# Substitutions in a minibinder against a glyoxalase-like domain-containing protein

The target is a glyoxalase-like domain-containing protein.

Target sequence: MDWALSVNAITFDCHNSGELARFWGAALDYKVTAEENKAIETPSDAHSSRLMFLKVPEDKTVKNRVHLDLRPSDTSRYAEVDSLIGLGAQKVADFNEHSWTWTVLSDPEGNEFCVEQPIDPLMA

Starting binder sequence: GRLVKEEKVSEINGKKYATLYLDFYIGGKKLFFIHAQFELQESGKYKMIEMEYKYRKSSEEVDKKYLRLLKEMKNLSKKEYTLEELKEILKNIN

Computed backbone of the complex, before any changes:
Amino acid sequence: MDWALSVNAITFDCHNSGELARFWGAALDYKVTAEENKAIETPSDAHSSRLMFLKVPEDKTVKNRVHLDLRPSDTSRYAEVDSLIGLGAQKVADFNEHSWTWTVLSDPEGNEFCVEQPIDPLMA
Amino acid sequence: GRLVKEEKVSEINGKKYATLYLDFYIGGKKLFFIHAQFELQESGKYKMIEMEYKYRKSSEEVDKKYLRLLKEMKNLSKKEYTLEELKEILKNIN
Repeated sequence: MDWALSVNAITFDCHNSGELARFWGAALDYKVTAEENKAIETPSDAHSSRLMFLKVPEDKTVKNRVHLDLRPSDTSRYAEVDSLIGLGAQKVADFNEHSWTWTVLSDPEGNEFCVEQPIDPLMA
Repeated sequence: GRLVKEEKVSEINGKKYATLYLDFYIGGKKLFFIHAQFELQESGKYKMIEMEYKYRKSSEEVDKKYLRLLKEMKNLSKKEYTLEELKEILKNIN
């Protein structure tokens, strides 16, 4: 559809765009292009959206109502969670609901996100 | 093929864990992993709380190795272990 919108990037408003972009670039193995008040992260996968990080003066005061849901490709959720904590994330909680398991974490600026089990139960 | 084995302890939100990692490679390509997470109990021993595993179907020889190792790791859910016992078990897995 030539007239439809497409998702160009998922944008995080943040206090420190460089620091947050370094976290997410390491977490996702994305290419990072950083400027003073902005960073852009480009996936190697043509089907994934870029991430953008824009410095803003406001602090985060409430839980995010949108979050990334990430799936490990070649390892367990445990290994990815351990790696993310080493990069500066904090684990919030584990959940297990029927065939779905996931861990909620927060990034260095407190943005919540999930790491799911490596096998999608709807596709199994 | 090369079986990479690792044990790692962590403490998260006041709970202590030990995770056993089995990763199997041929030619630098990971063909399967089997990972098991254990939580430290009040007894001072670790109890398996969950496993995650994934296999990329390959040769009959690799299939047999995966299924055998998966069974061995699942059997660890049958009792509790000290950290030193888990390390020794991991060392002896082939």

All structures and binding outcomes here are computed predictions, with no affinity measurements behind them.

## Variant 1

Q: What does Tyr21His + His35Asn do to the starting binder?

A: Predicted binding is greatly reduced. Originally, binder Tyr21 touches target Ala79, while His35 hydrogen-bonds to target Ser76 and rests against target Tyr78. The variant cannot be placed reliably, and either substitution could be responsible. The starting design remains the current lead.

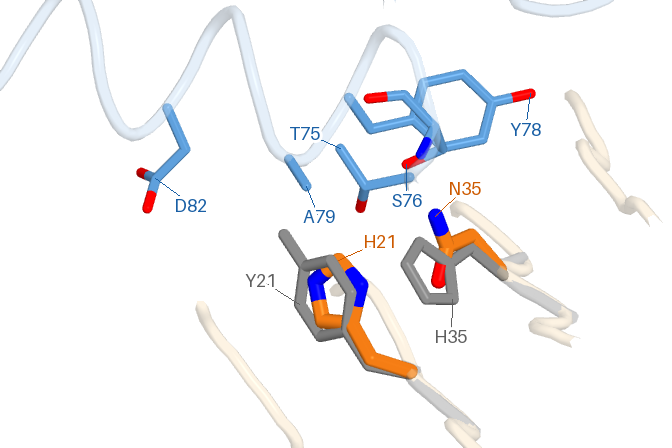
His35Asn and Tyr21His, overlaid on the earlier pose near target Ser76, Tyr78 and Ala79, with old side chains gray, new ones orange and target residues blue. Only one of the repeated predictions is pictured each time, with dashes for its possible hydrogen bonds; the discussion ignores those that don't recur across predictions.

## Variant 2

Q: How does Lys8His + Glu50Ile compare with the current lead?

A: It ranks far lower, without a dependable binding pose. In the lead, binder Lys8 and Glu50 form salt bridges with target Asp82 and Arg77, respectively. Removing both charge pairs is a plausible cause.

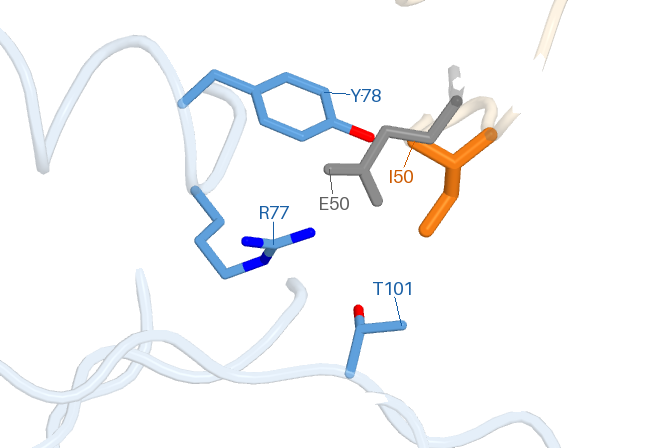
Glu50Ile beside target Arg77 and Tyr78.

## Variant 3

Q: What is the effect of Glu50Asp + Arg56Lys?

A: Computed binding goes up, making this the current lead. The shorter Asp50 keeps the salt bridge to target Arg77 and adds a hydrogen bond to target Tyr78. Lys56 loses arginine's bridge to target Asp74 in this model. The new bond may outweigh that loss, though neither substitution is tested alone.

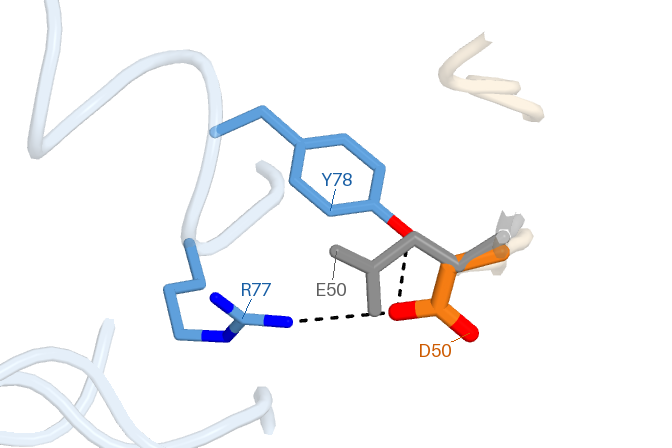
Glu50Asp beside target Arg77 and Tyr78.

## Variant 4

Q: How does Ile12Val + Met51His fare?

A: The pair is predicted to be neutral and is not kept. Valine touches target Lys91 as isoleucine does. Binder position 51 hydrogen-bonds to target Tyr78 through its backbone, which probably explains why another side chain is tolerated.

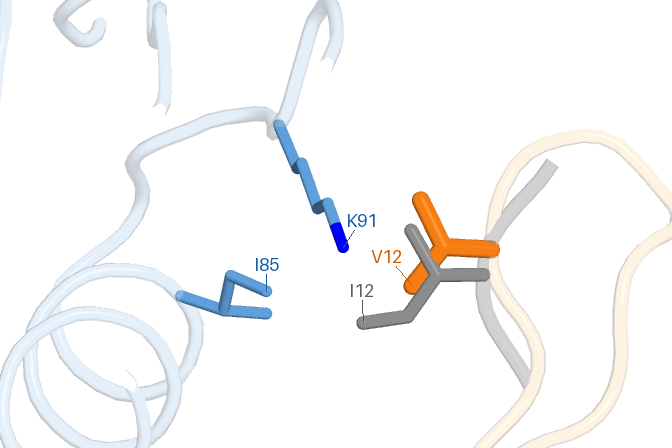
Ile12Val near target Ile85 and Lys91.

## Variant 5

Q: What follows from Tyr21Asn + Lys30Thr?

A: Computed binding drops sharply, leaving no trustworthy pose. In the lead, binder Tyr21 contacts target Ala79, and Lys30 hydrogen-bonds to the backbone of target Asp74. The replacements may be too short to reach these partners.

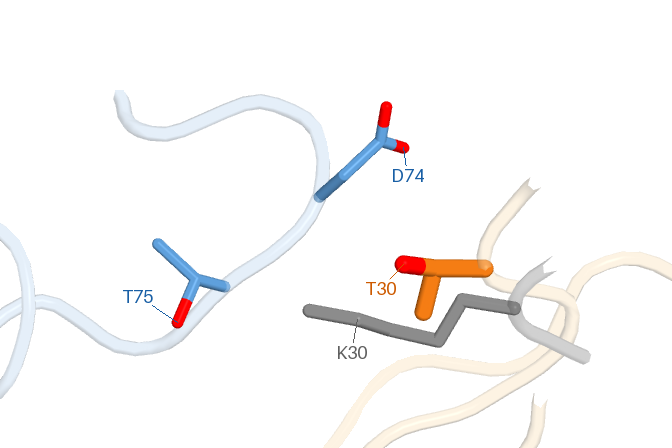
Lys30Thr near target Asp74 and Thr75.

## Variant 6

Q: Where does Tyr21Phe + His35Ala rank?

A: It ranks far lower, and its placement is uncertain. Phenylalanine preserves the ring at position 21, whereas alanine cannot reproduce histidine's hydrogen bond to target Ser76. That casts suspicion on His35Ala, although the missing tyrosine hydroxyl could also matter.

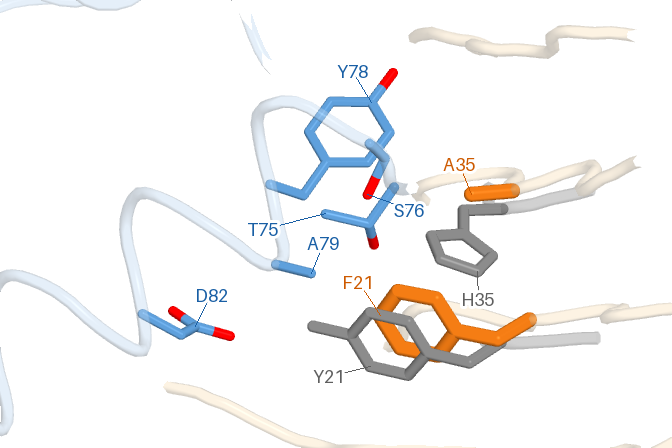
His35Ala and Tyr21Phe near target Ser76, Tyr78 and Ala79.

## Variant 7

Q: What happens with Lys8Thr + Ile12Arg?

A: Predicted binding is reduced. Thr8 gives up the salt bridge to target Asp82, and Arg12 still touches target Lys91. Binder Tyr21 gains a hydrogen bond to target Asp82, apparently too little to compensate.

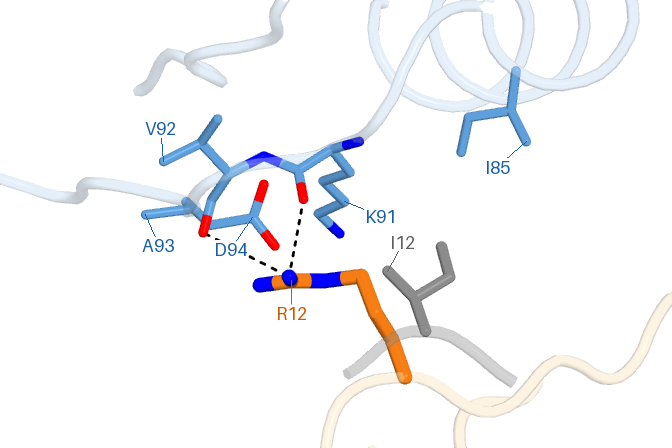
Ile12Arg near target Ile85, Lys91 and Asp94.

## Variant 8

Q: How does the binder respond to Lys30Tyr + His35Trp?

A: The pair is predicted to be strongly deleterious, and no reliable complex emerges. The lead's Lys30 and His35 hydrogen-bond to a target loop at Asp74 and Ser76. Bulky aromatics may break those bonds or crowd the loop.

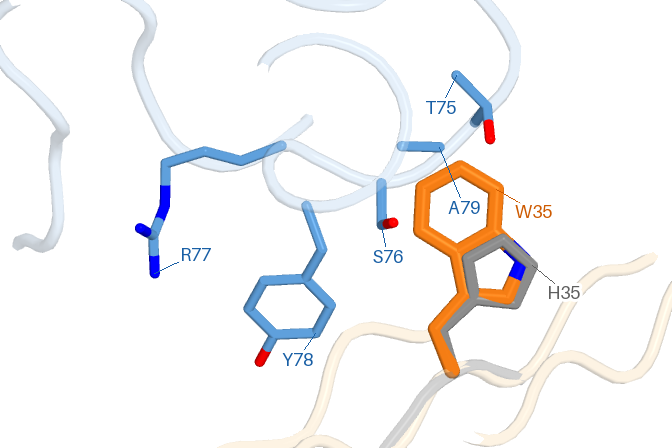
His35Trp, overlaid on the earlier pose near target Ser76 and Tyr78.

## Variant 9

Q: What does His35Met + Glu52Leu do?

A: Computed binding goes down steeply, with no credible pose. Binder Glu52 normally engages target Arg77 through both a salt bridge and a hydrogen bond to its backbone. Nonpolar replacements can supply neither these nor the bond from binder His35 to target Ser76, which likely explains the drop.

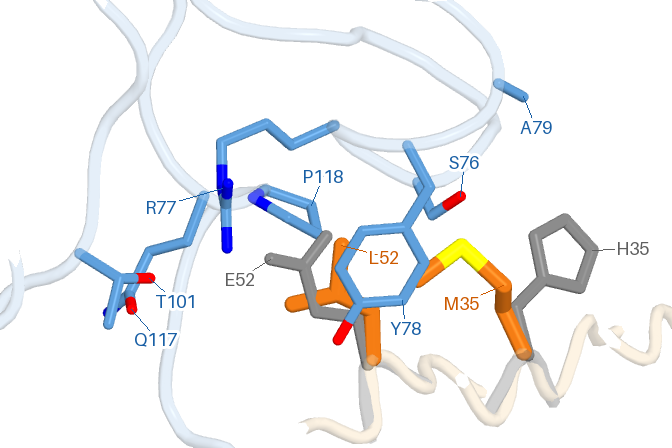
Glu52Leu and His35Met, overlaid on the earlier pose near target Ser76, Arg77 and Tyr78.

## Variant 10

Q: Where does Thr19Phe + Tyr53His rank?

A: It ranks higher and becomes the current lead. Phe19, like threonine, lies against target Tyr78, but its ring may cover more of it. His53 grazes target Ile119, where tyrosine had no lasting contact, and binder Lys54 also settles against that residue. Either substitution could supply the gain.

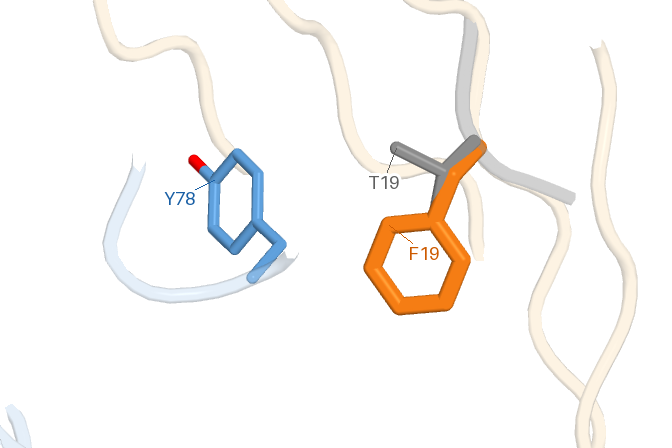
Thr19Phe beside target Tyr78.

## Variant 11

Q: How does Phe19Pro + Lys30Met fare?

A: Predicted binding is reduced. Pro19 loses contact with target Tyr78, and proline generally suits strands poorly. Met30 still touches target Asp74 but loses the hydrogen bond. The bridge from binder Lys8 to target Asp82 also disappears, so several losses may contribute.

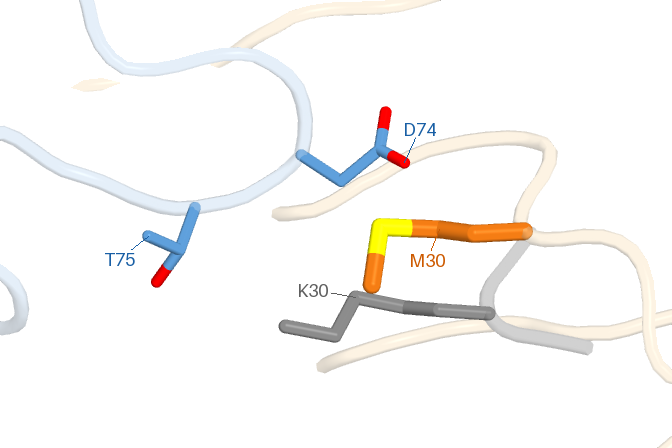
Lys30Met near target Asp74 and Thr75.

## Variant 12

Q: What is the effect of Ile12Asp + Asp63Leu?

A: Predicted binding is improved, and this becomes the current lead. Asp12, in a binder loop, gains a salt bridge to target Lys91 despite lying near the like-charged target Asp94. Leu63, on a binder helix, meets target Leu122, where aspartate had no stable contact. Binder His53 also engages target Asp120 and Met123. Both charge pairing and hydrophobic contact may help.

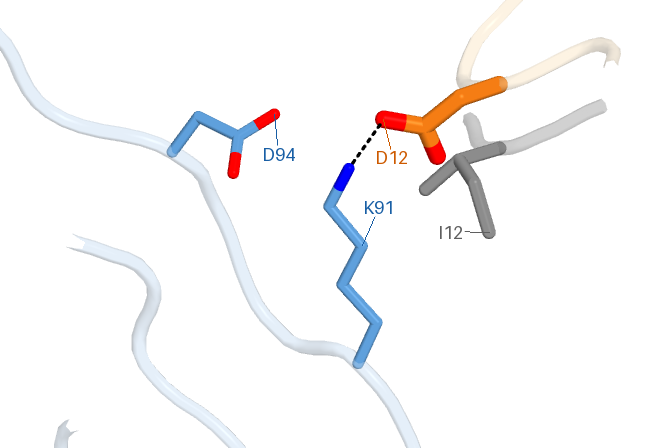
Ile12Asp near target Lys91 and Asp94.

## Variant 13

Q: What happens with Phe19Trp + Ala36Gly?

A: Computed binding goes down. Trp19 still contacts target Tyr78, while Gly36 loses alanine's marginal contact with it. These small differences do not explain the result, though glycine may destabilize its strand.

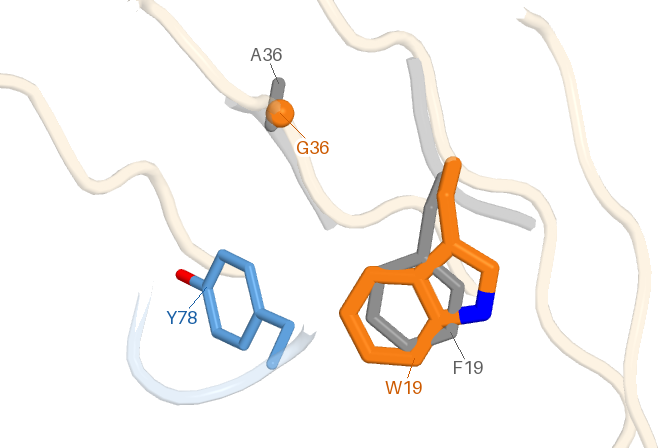
Phe19Trp and Ala36Gly beside target Tyr78.

## Variant 14

Q: How does Asp50Phe + Glu52His compare with the current lead?

A: It ranks far lower and has no well-defined pose. Both binder carboxylates that pair with target Arg77 are removed, plausibly leaving that charge without a partner.

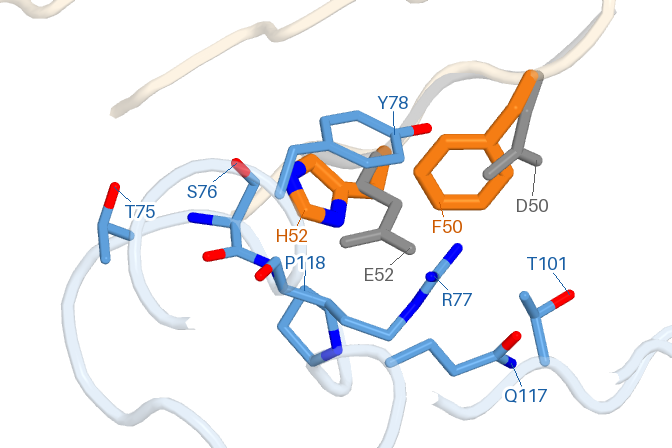
Glu52His and Asp50Phe, overlaid on the earlier pose near target Arg77, Tyr78 and Pro118.

## Variant 15

Q: What follows from Phe19Tyr + Gln37Lys?

A: Predicted binding is essentially unchanged, so the lead stays. Both positions keep their contact with target Tyr78. Lys37 gains a salt bridge to target Asp94 but approaches target Lys91, so attraction and repulsion may cancel.

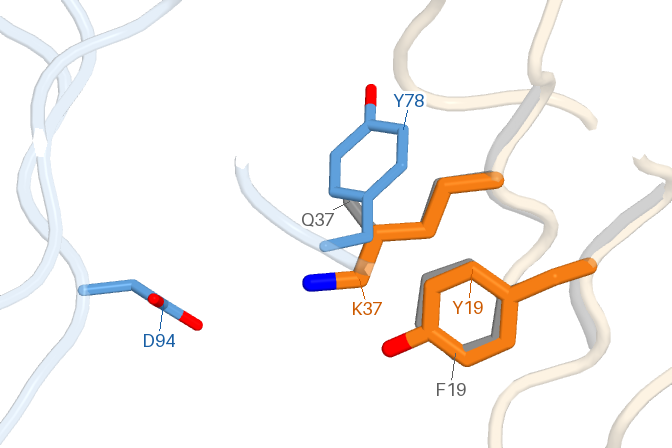
Gln37Lys and Phe19Tyr near target Tyr78 and Asp94.

## Variant 16

Q: What does Asp12Asn + Phe19Asp do?

A: The pair is predicted to be strongly deleterious. Asn12 touches target Lys91 without the salt bridge, and Asp19 only brushes target Tyr78. Binder Leu63 also loses target Leu122. Giving up a charge pair and hydrophobic contacts together probably accounts for the decline.

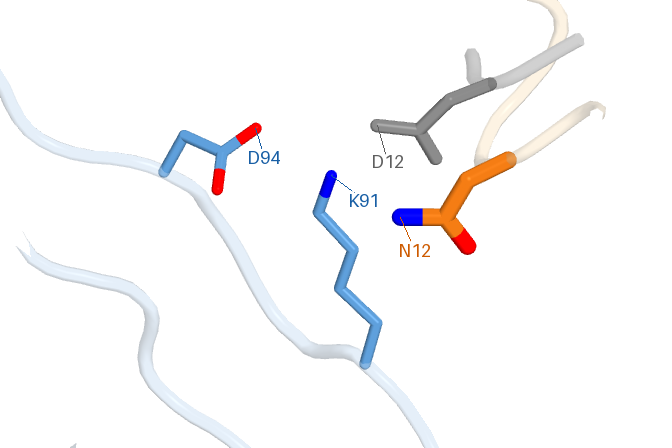
Asp12Asn near target Lys91 and Asp94.

## What the target wants from a binder

Variant 12 is the best overall and ranks far above the start. It carries Ile12Asp + Thr19Phe + Glu50Asp + Tyr53His + Arg56Lys + Asp63Leu.

Final binder sequence: GRLVKEEKVSEDNGKKYAFLYLDFYIGGKKLFFIHAQFELQESGKYKMIDMEHKYKKSSEEVLKKYLRLLKEMKNLSKKEYTLEELKEILKNIN

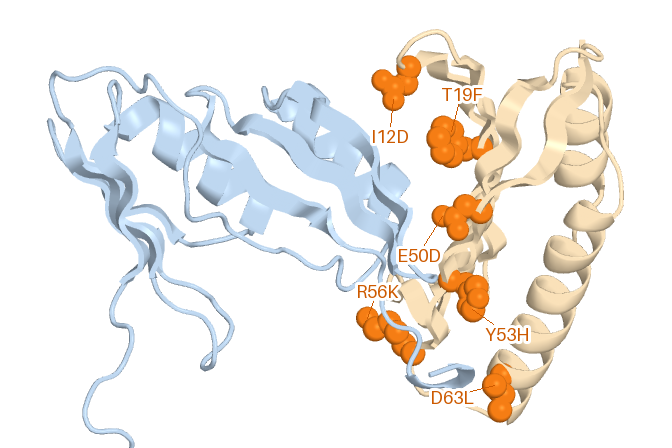
The final complex, with the target pale blue, the binder pale orange and side chains that differ from the start as orange spheres.

Because substitutions come in pairs, individual preferences are inferences. The predictions favor acidic side chains at binder positions 50 and 52 facing target Arg77, histidine at 35 bonding to target Ser76, and phenylalanine or perhaps tyrosine at 19 against target Tyr78.

Around this center, they favor binder Lys8 opposite target Asp82, binder Asp12 opposite target Lys91, and binder Lys30 at target Asp74, with which binder Lys56 also forms a salt bridge in the final model. Binder His53 and Leu63 extend the interface to target Asp120 and Leu122 through a hydrogen bond and a hydrophobic contact, respectively.

The predictions disfavor replacing binder His35, removing the acids at 50 and 52, or putting proline or aspartate at 19. Binder Tyr21 also seems best retained, since every variant that changes it ranks far lower, although its own role is unresolved.